The starting design is an antibody Fv set against a bacterial thiamine-binding protein domain-containing protein. Nothing here is measured: both the structures and the effects on binding come from computation.

Target: MSAVLDFSIFPLDKGVSLSAYVARAIRIVKESGLPYVFSPMSTSVEGEWDEVLALVTRCKDELAKDCDRIHVAIRVDWRDGPGGRLSAKVKSVEEKL

Starting design: VH: QVQLVQSGAEVKKPGSSVKVSCKASGGSLFVLNTSWVRQAPGQGLEWMGWINLILGKANYAQKFQGRVIITADESSNTAYMELNSLKSEDTAVYYCAKRQYEDDDDDDEIDYIQGLIWGQGTMVTVSS VL: DIVLTQTPLSLPVSLGDQASISCRSSQSFDDEEGILSFHWYLQKPGQSPKLLIYKASDRASGVPDRFSGSGSGTDFTLKISRVEAEDLGVYFCSQYVQYYYITFGAGTKLELK

Binder residues are marked HC (heavy chain) or LC (light chain) and numbered sequentially along each chain.

From CDR-H2, HC Ile54 lies against the target's helical residues Ile28, Glu31, Ser32, Leu55 and Arg58, while HC Leu55 covers target Leu34 and Glu51. Salt bridges join HC Lys57, Glu74, Lys98 and Asp111 to target Glu51, Arg58, Glu31 and Lys30, respectively. CDR-H3 also reaches the strand at target Val37, and LC Tyr99 rests on target Pro35.

## Design 1

What does HC Leu55Gly + Tyr101Glu + Tyr112Lys do to binding?

Prediction: The design binds much more weakly, with no reliable placement on the target. Glycine removes the side chain covering target Leu34 and Glu51. HC Tyr101 packs against target Lys30 and Glu31, so glutamate there may be repelled by the latter. HC Tyr112 has no lasting contact to lose.

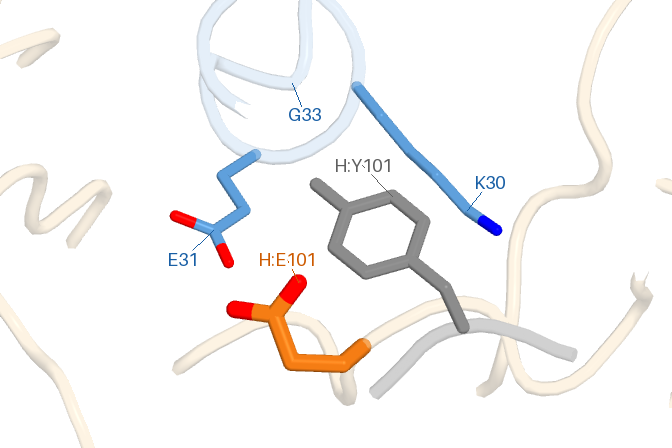
HC Tyr101Glu beside target Lys30, Glu31 and Gly33, with old side chains gray, new ones orange and target residues blue in all close-ups. Dashes in these pictures mark polar contacts in a single prediction; the text follows the consensus of the predictions, so the two can differ.

## Design 2

How does HC Leu53Tyr + Asp111Asn with LC Tyr99Ile fare?

Prediction: These substitutions are expected to impair binding severely, leaving the pose uncertain. Neutral asparagine cannot keep the salt bridge to target Lys30, and isoleucine replaces the ring on target Pro35. HC Leu53 only grazes target Arg58, though a tyrosine might crowd it.

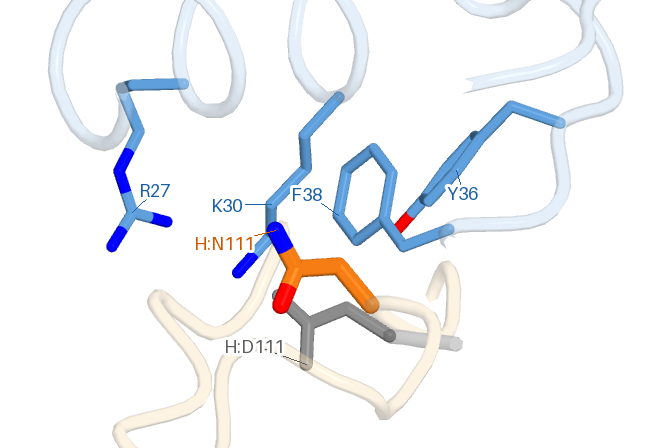
HC Asp111Asn, overlaid on the earlier pose, near target Lys30 and Tyr36.

## Design 3

What follows from HC Leu55Asp + Ile110Leu + Tyr112Val?

Prediction: Binding is far weaker, and no dependable pose emerges. Aspartate would put a negative charge beside target Glu51 and a polar group against target Leu34, a plausible cause. The milder change at HC 110 reshapes a side chain that packs on target Val37.

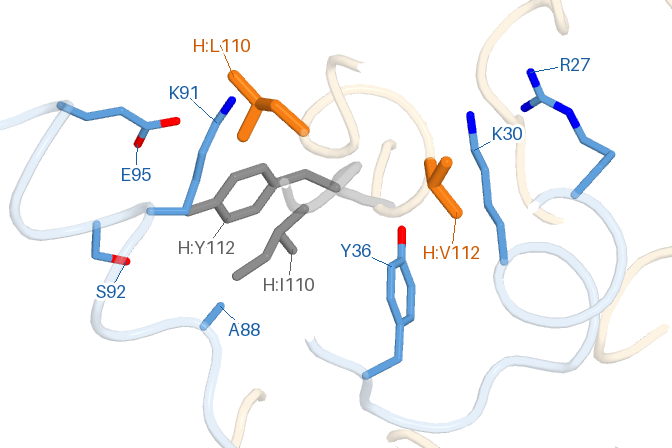
HC Ile110Leu + Tyr112Val, overlaid on the earlier pose, with target Lys30, Tyr36 and Lys91.

## Design 4

What happens with HC Ile54Glu and LC Leu36Val + Tyr99Asn?

Prediction: The design is modelled to bind much more weakly, without a settled position. HC Ile54 occupies a partly hydrophobic patch around target Ile28 and Leu55, where burying a carboxylate is probably costly, especially near target Glu31. Asparagine also removes the LC ring from target Pro35.

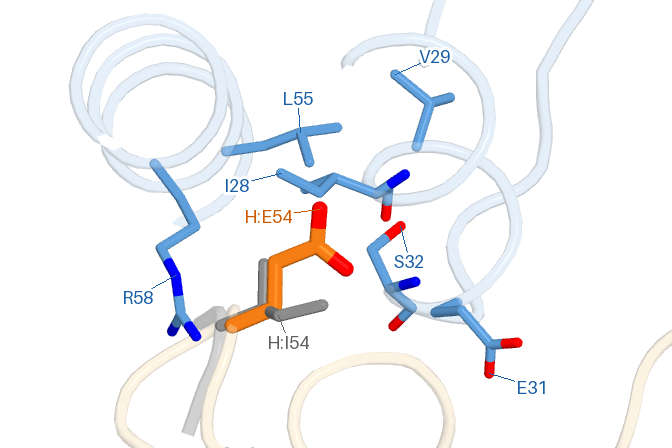
HC Ile54Glu, overlaid on the earlier pose, among target Ile28, Glu31, Leu55 and Arg58.

## Design 5

How does binding respond to HC Leu29Tyr + Glu102Ser with LC Leu36Thr?

Prediction: It binds more tightly, and this becomes the working design. In CDR-H1, leucine only brushes target Ile28 and Glu31, whereas the larger tyrosine packs against Glu31. HC 102 stays at the edge of target Lys30, and LC 36 still makes no steady contact. The ring is the likeliest contributor, though it is not tested alone.

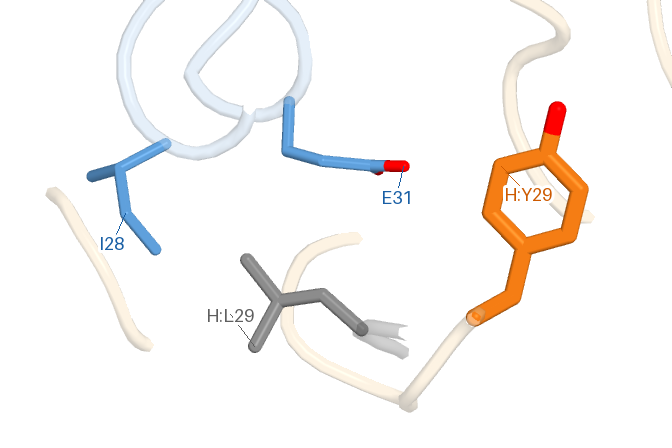
HC Leu29Tyr beside target Ile28 and Glu31.

## Design 6

What is the effect of HC Asn52His + Leu55Gln + Asp107Ile?

Prediction: A large loss of binding is expected, and the pose becomes unreliable. HC Asn52 hydrogen-bonds to the backbone of target Ser32, a geometry that bulkier histidine may not match. Glutamine makes the contact with target Leu34 polar. HC Asp107 only skims target Phe38 and Pro40.

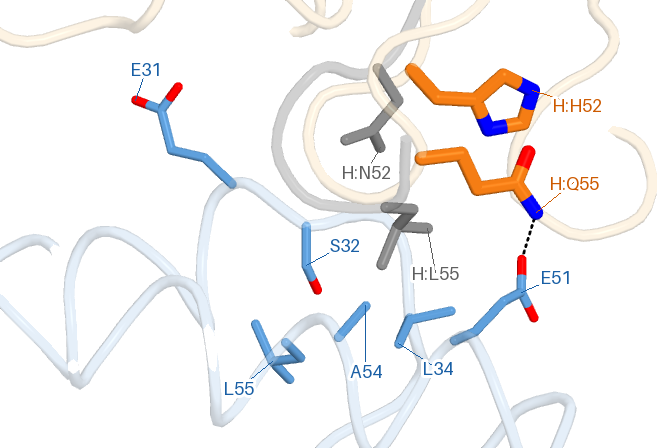
HC Leu55Gln + Asn52His near target Ser32, Leu34 and Glu51.

## Design 7

Where does HC Phe30Gln + Ile54Tyr + Glu109Trp lead?

Prediction: The design binds more weakly. HC Tyr54 keeps most of the isoleucine's contacts but loses target Leu55, suggesting that a flat ring fits less well. HC Gln30 gives up packing on target Arg27. HC Trp109 gains target Val37 and Val90, and the HC Leu53 backbone bonds to target Arg58, but HC Ile110 leaves Val37.

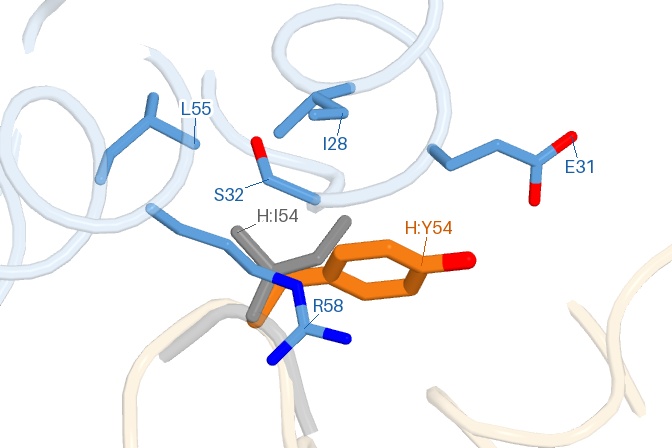
HC Ile54Tyr among target Ile28, Glu31, Ser32, Leu55 and Arg58.

## Design 8

What comes of HC Ser28Asn + Lys57Gly with LC Tyr99Gly?

Prediction: The combination is predicted to impair binding. In the working design, HC Lys57 forms a salt bridge with target Glu51, while LC Tyr99 hydrogen-bonds to that glutamate and packs on target Gly33 and Leu34. The glycines lose all of this, which probably explains the decline. HC 28 has no steady contact either way.

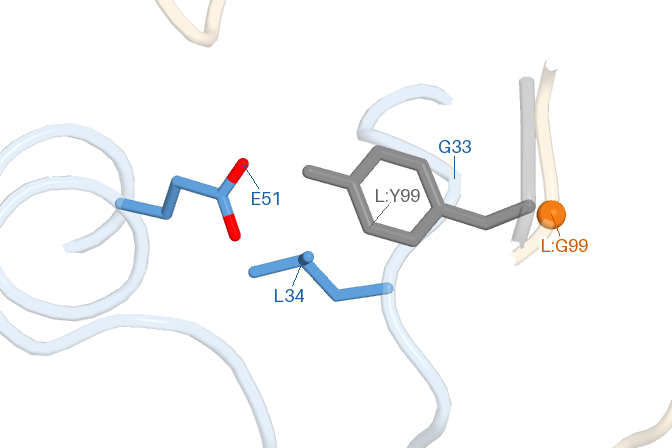
LC Tyr99Gly near target Gly33, Leu34 and Glu51.

## Design 9

How about HC Leu32Pro + Asp111Ala with LC Asp31Glu?

Prediction: Much weaker binding is expected, with no trustworthy pose. HC Asp111 now holds target Tyr36 through packing and hydrogen bonds, and alanine could keep only part of that. Proline may distort CDR-H1, although HC Leu32 itself scarcely reaches target Arg58. LC Asp31 has no regular target partner.

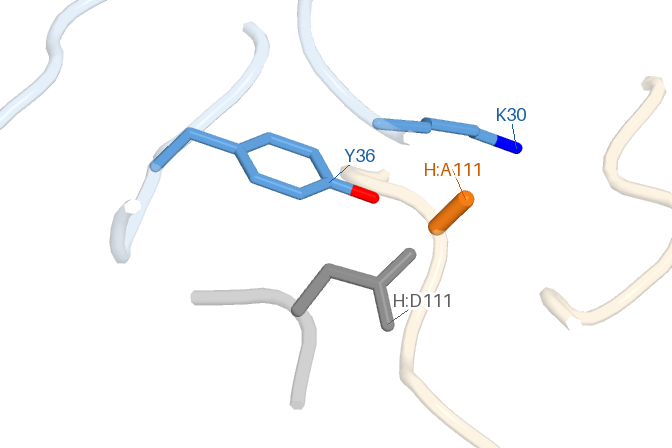
HC Asp111Ala, overlaid on the earlier pose, near target Lys30 and Tyr36.

## Design 10

What does HC Tyr29Phe + Phe30Arg + Lys98Leu bring?

Prediction: Binding is about the same, and the working design stays. HC Phe29 no longer packs on target Glu31, and HC Leu98 loses the salt bridge to it. HC Arg30 supplies a new bridge to that glutamate, but leaves target Arg27 and approaches the like charges of target Arg58 and Lys65. Gains and losses may cancel.

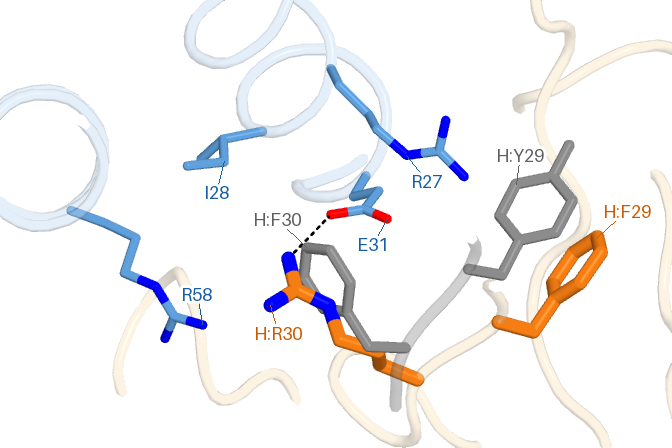
HC Phe30Arg + Tyr29Phe near target Arg27, Glu31 and Arg58.

## Design 11

How does HC Ile54Asn + Leu55Gly + Asp107Trp compare?

Prediction: It is computed to bind far more weakly and cannot be placed with confidence. Both adjacent aliphatic side chains of CDR-H2 disappear, presumably uncovering target Ile28, Leu34 and Leu55. Tryptophan also adds bulk near target Phe38, with unknown effect.

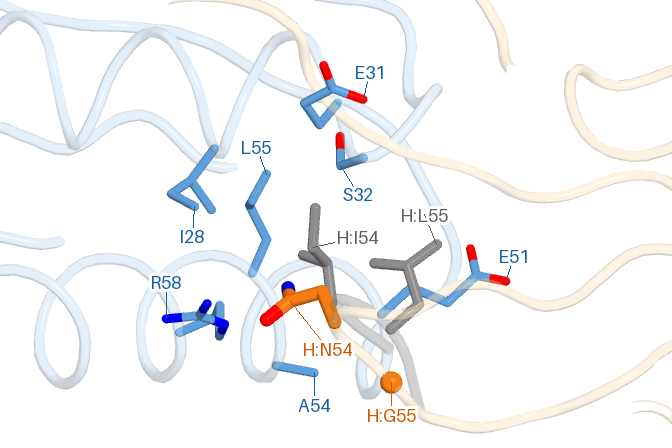
HC Ile54Asn + Leu55Gly, overlaid on the earlier pose, with target Ile28, Glu51 and Leu55.

## Design 12

What results from HC Leu32Tyr + Ile54Tyr + Glu109Phe?

Prediction: This set greatly impairs binding and leaves the pose undefined. Design 7 holds a pose with HC Tyr54 and a ring at HC 109, so suspicion falls partly on HC Tyr32. It might crowd the region by target Arg58, which HC 54 also touches.

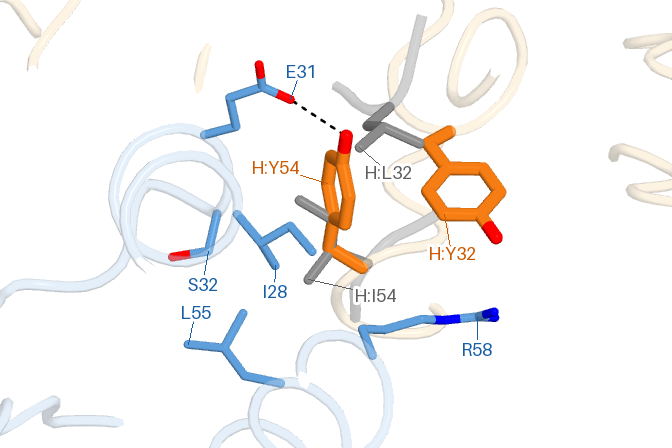
HC Ile54Tyr + Leu32Tyr near target Ile28, Leu55 and Arg58.

## Design 13

What changes with HC Tyr101Val + Asp108Thr + Ile110Gly?

Prediction: The design binds more tightly and takes over as the working design. The pose shifts. HC Gly110 trades packing on target Val37, Leu86 and Ser87 for a backbone-to-backbone hydrogen bond with target Tyr36, which HC Asp111 releases. HC Thr108 keeps its backbone bond to target Phe38 but loses the bond to Ser39. HC Val101 still covers target Lys30 and Glu31.

Nearby, HC Asp103 gains a salt bridge to target Arg27, and HC Glu109 packs on target Val37. Smaller side chains may let CDR-H3 settle along the strand.

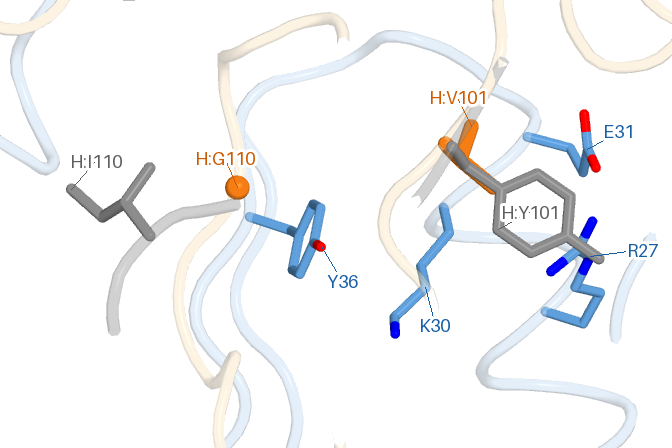
HC Ile110Gly + Tyr101Val, with the old binder overlaid on the new pose, near target Lys30, Glu31 and Tyr36.

## Design 14

What is the outcome of HC Tyr29Leu + Asp107Phe + Thr108Leu?

Prediction: Binding is expected to weaken sharply, with no clear pose. HC Tyr29 by now packs on target Arg27, Ile28, Glu31 and Glu62 and hydrogen-bonds to Glu62, a bond leucine cannot make. Phenylalanine lacks the polar side chain of HC Asp107, which bonds to target Tyr36. Leucine at HC 108 might disturb the backbone pairing with target Phe38.

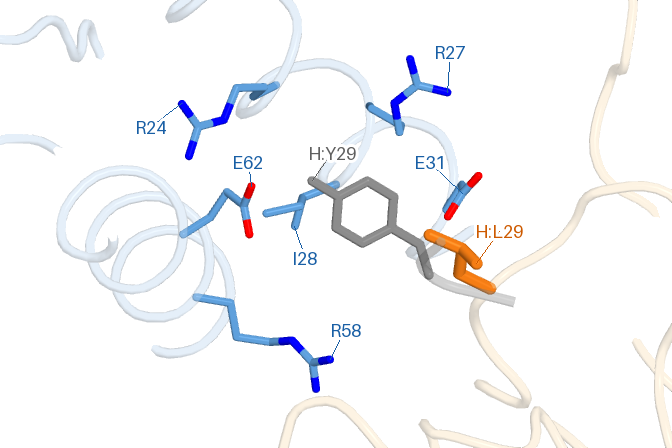
HC Tyr29Leu near target Arg27, Ile28, Glu31 and Glu62.

## Design 15

What do HC Phe30Ala + Glu109Arg and LC Ala56Val do together?

Prediction: They improve binding and are carried forward. HC Arg109 packs on target Val37 as glutamate does, HC 30 remains marginal, and LC 56 has no steady contact. HC Thr108 gains packing on target Phe38, and HC Arg99 moves its hydrogen bond from the backbone of target Lys30 to that of Gly33. These contacts do not clearly explain the gain.

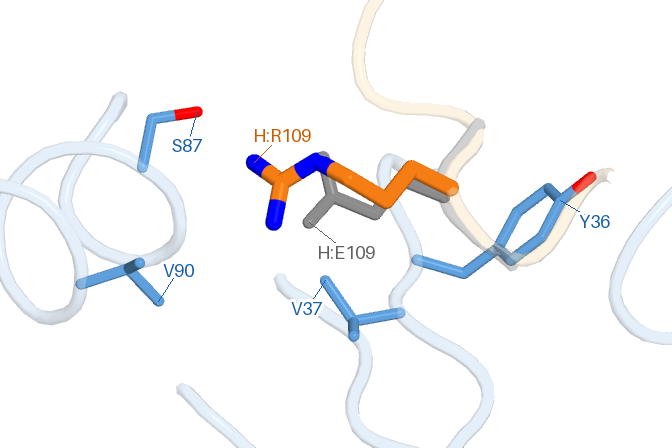
HC Glu109Arg near target Tyr36, Val37, Ser87 and Val90.

## What the predictions favor

Design 15 is the best overall, predicted to bind much more tightly than the start, with a confidently modelled interface. It carries HC Leu29Tyr + Phe30Ala + Tyr101Val + Glu102Ser + Asp108Thr + Glu109Arg + Ile110Gly and LC Leu36Thr + Ala56Val.

Final design: VH: QVQLVQSGAEVKKPGSSVKVSCKASGGSYAVLNTSWVRQAPGQGLEWMGWINLILGKANYAQKFQGRVIITADESSNTAYMELNSLKSEDTAVYYCAKRQVSDDDDDTRGDYIQGLIWGQGTMVTVSS VL: DIVLTQTPLSLPVSLGDQASISCRSSQSFDDEEGITSFHWYLQKPGQSPKLLIYKVSDRASGVPDRFSGSGSGTDFTLKISRVEAEDLGVYFCSQYVQYYYITFGAGTKLELK

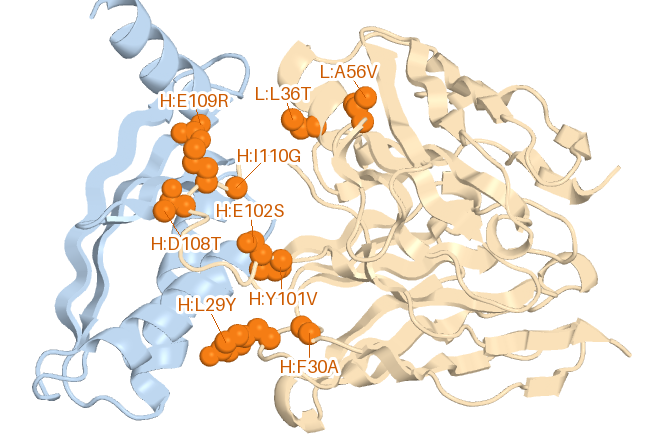
The final complex, with the target pale blue, the binder pale orange and side chains that differ from the start as orange spheres.

Because substitutions come in groups, each preference is an inference. The predictions favor aliphatic side chains at HC 54 and 55, against target Ile28, Leu55 and Leu34, and tyrosine at HC 29, reaching target Glu62. Around them sit complementary charges: HC Lys57 for target Glu51, HC Glu74 for Arg58, HC Asp103 for Arg27, and a basic residue such as HC Lys98 for Glu31.

Along the target's strand, they favor backbone pairing from compact HC Thr108 and Gly110 to Phe38 and Tyr36. Valine suffices at HC 101. HC Asn52, HC Asp111 and LC Tyr99 are best retained, the first two for hydrogen bonds and the last for packing on target Leu34.

They disfavor polar residues or glycine at HC 55, polar or aromatic residues at HC 54, bulky hydrophobic residues at HC 107, and proline or tyrosine at HC 32. Every design containing one of these is predicted to bind more weakly.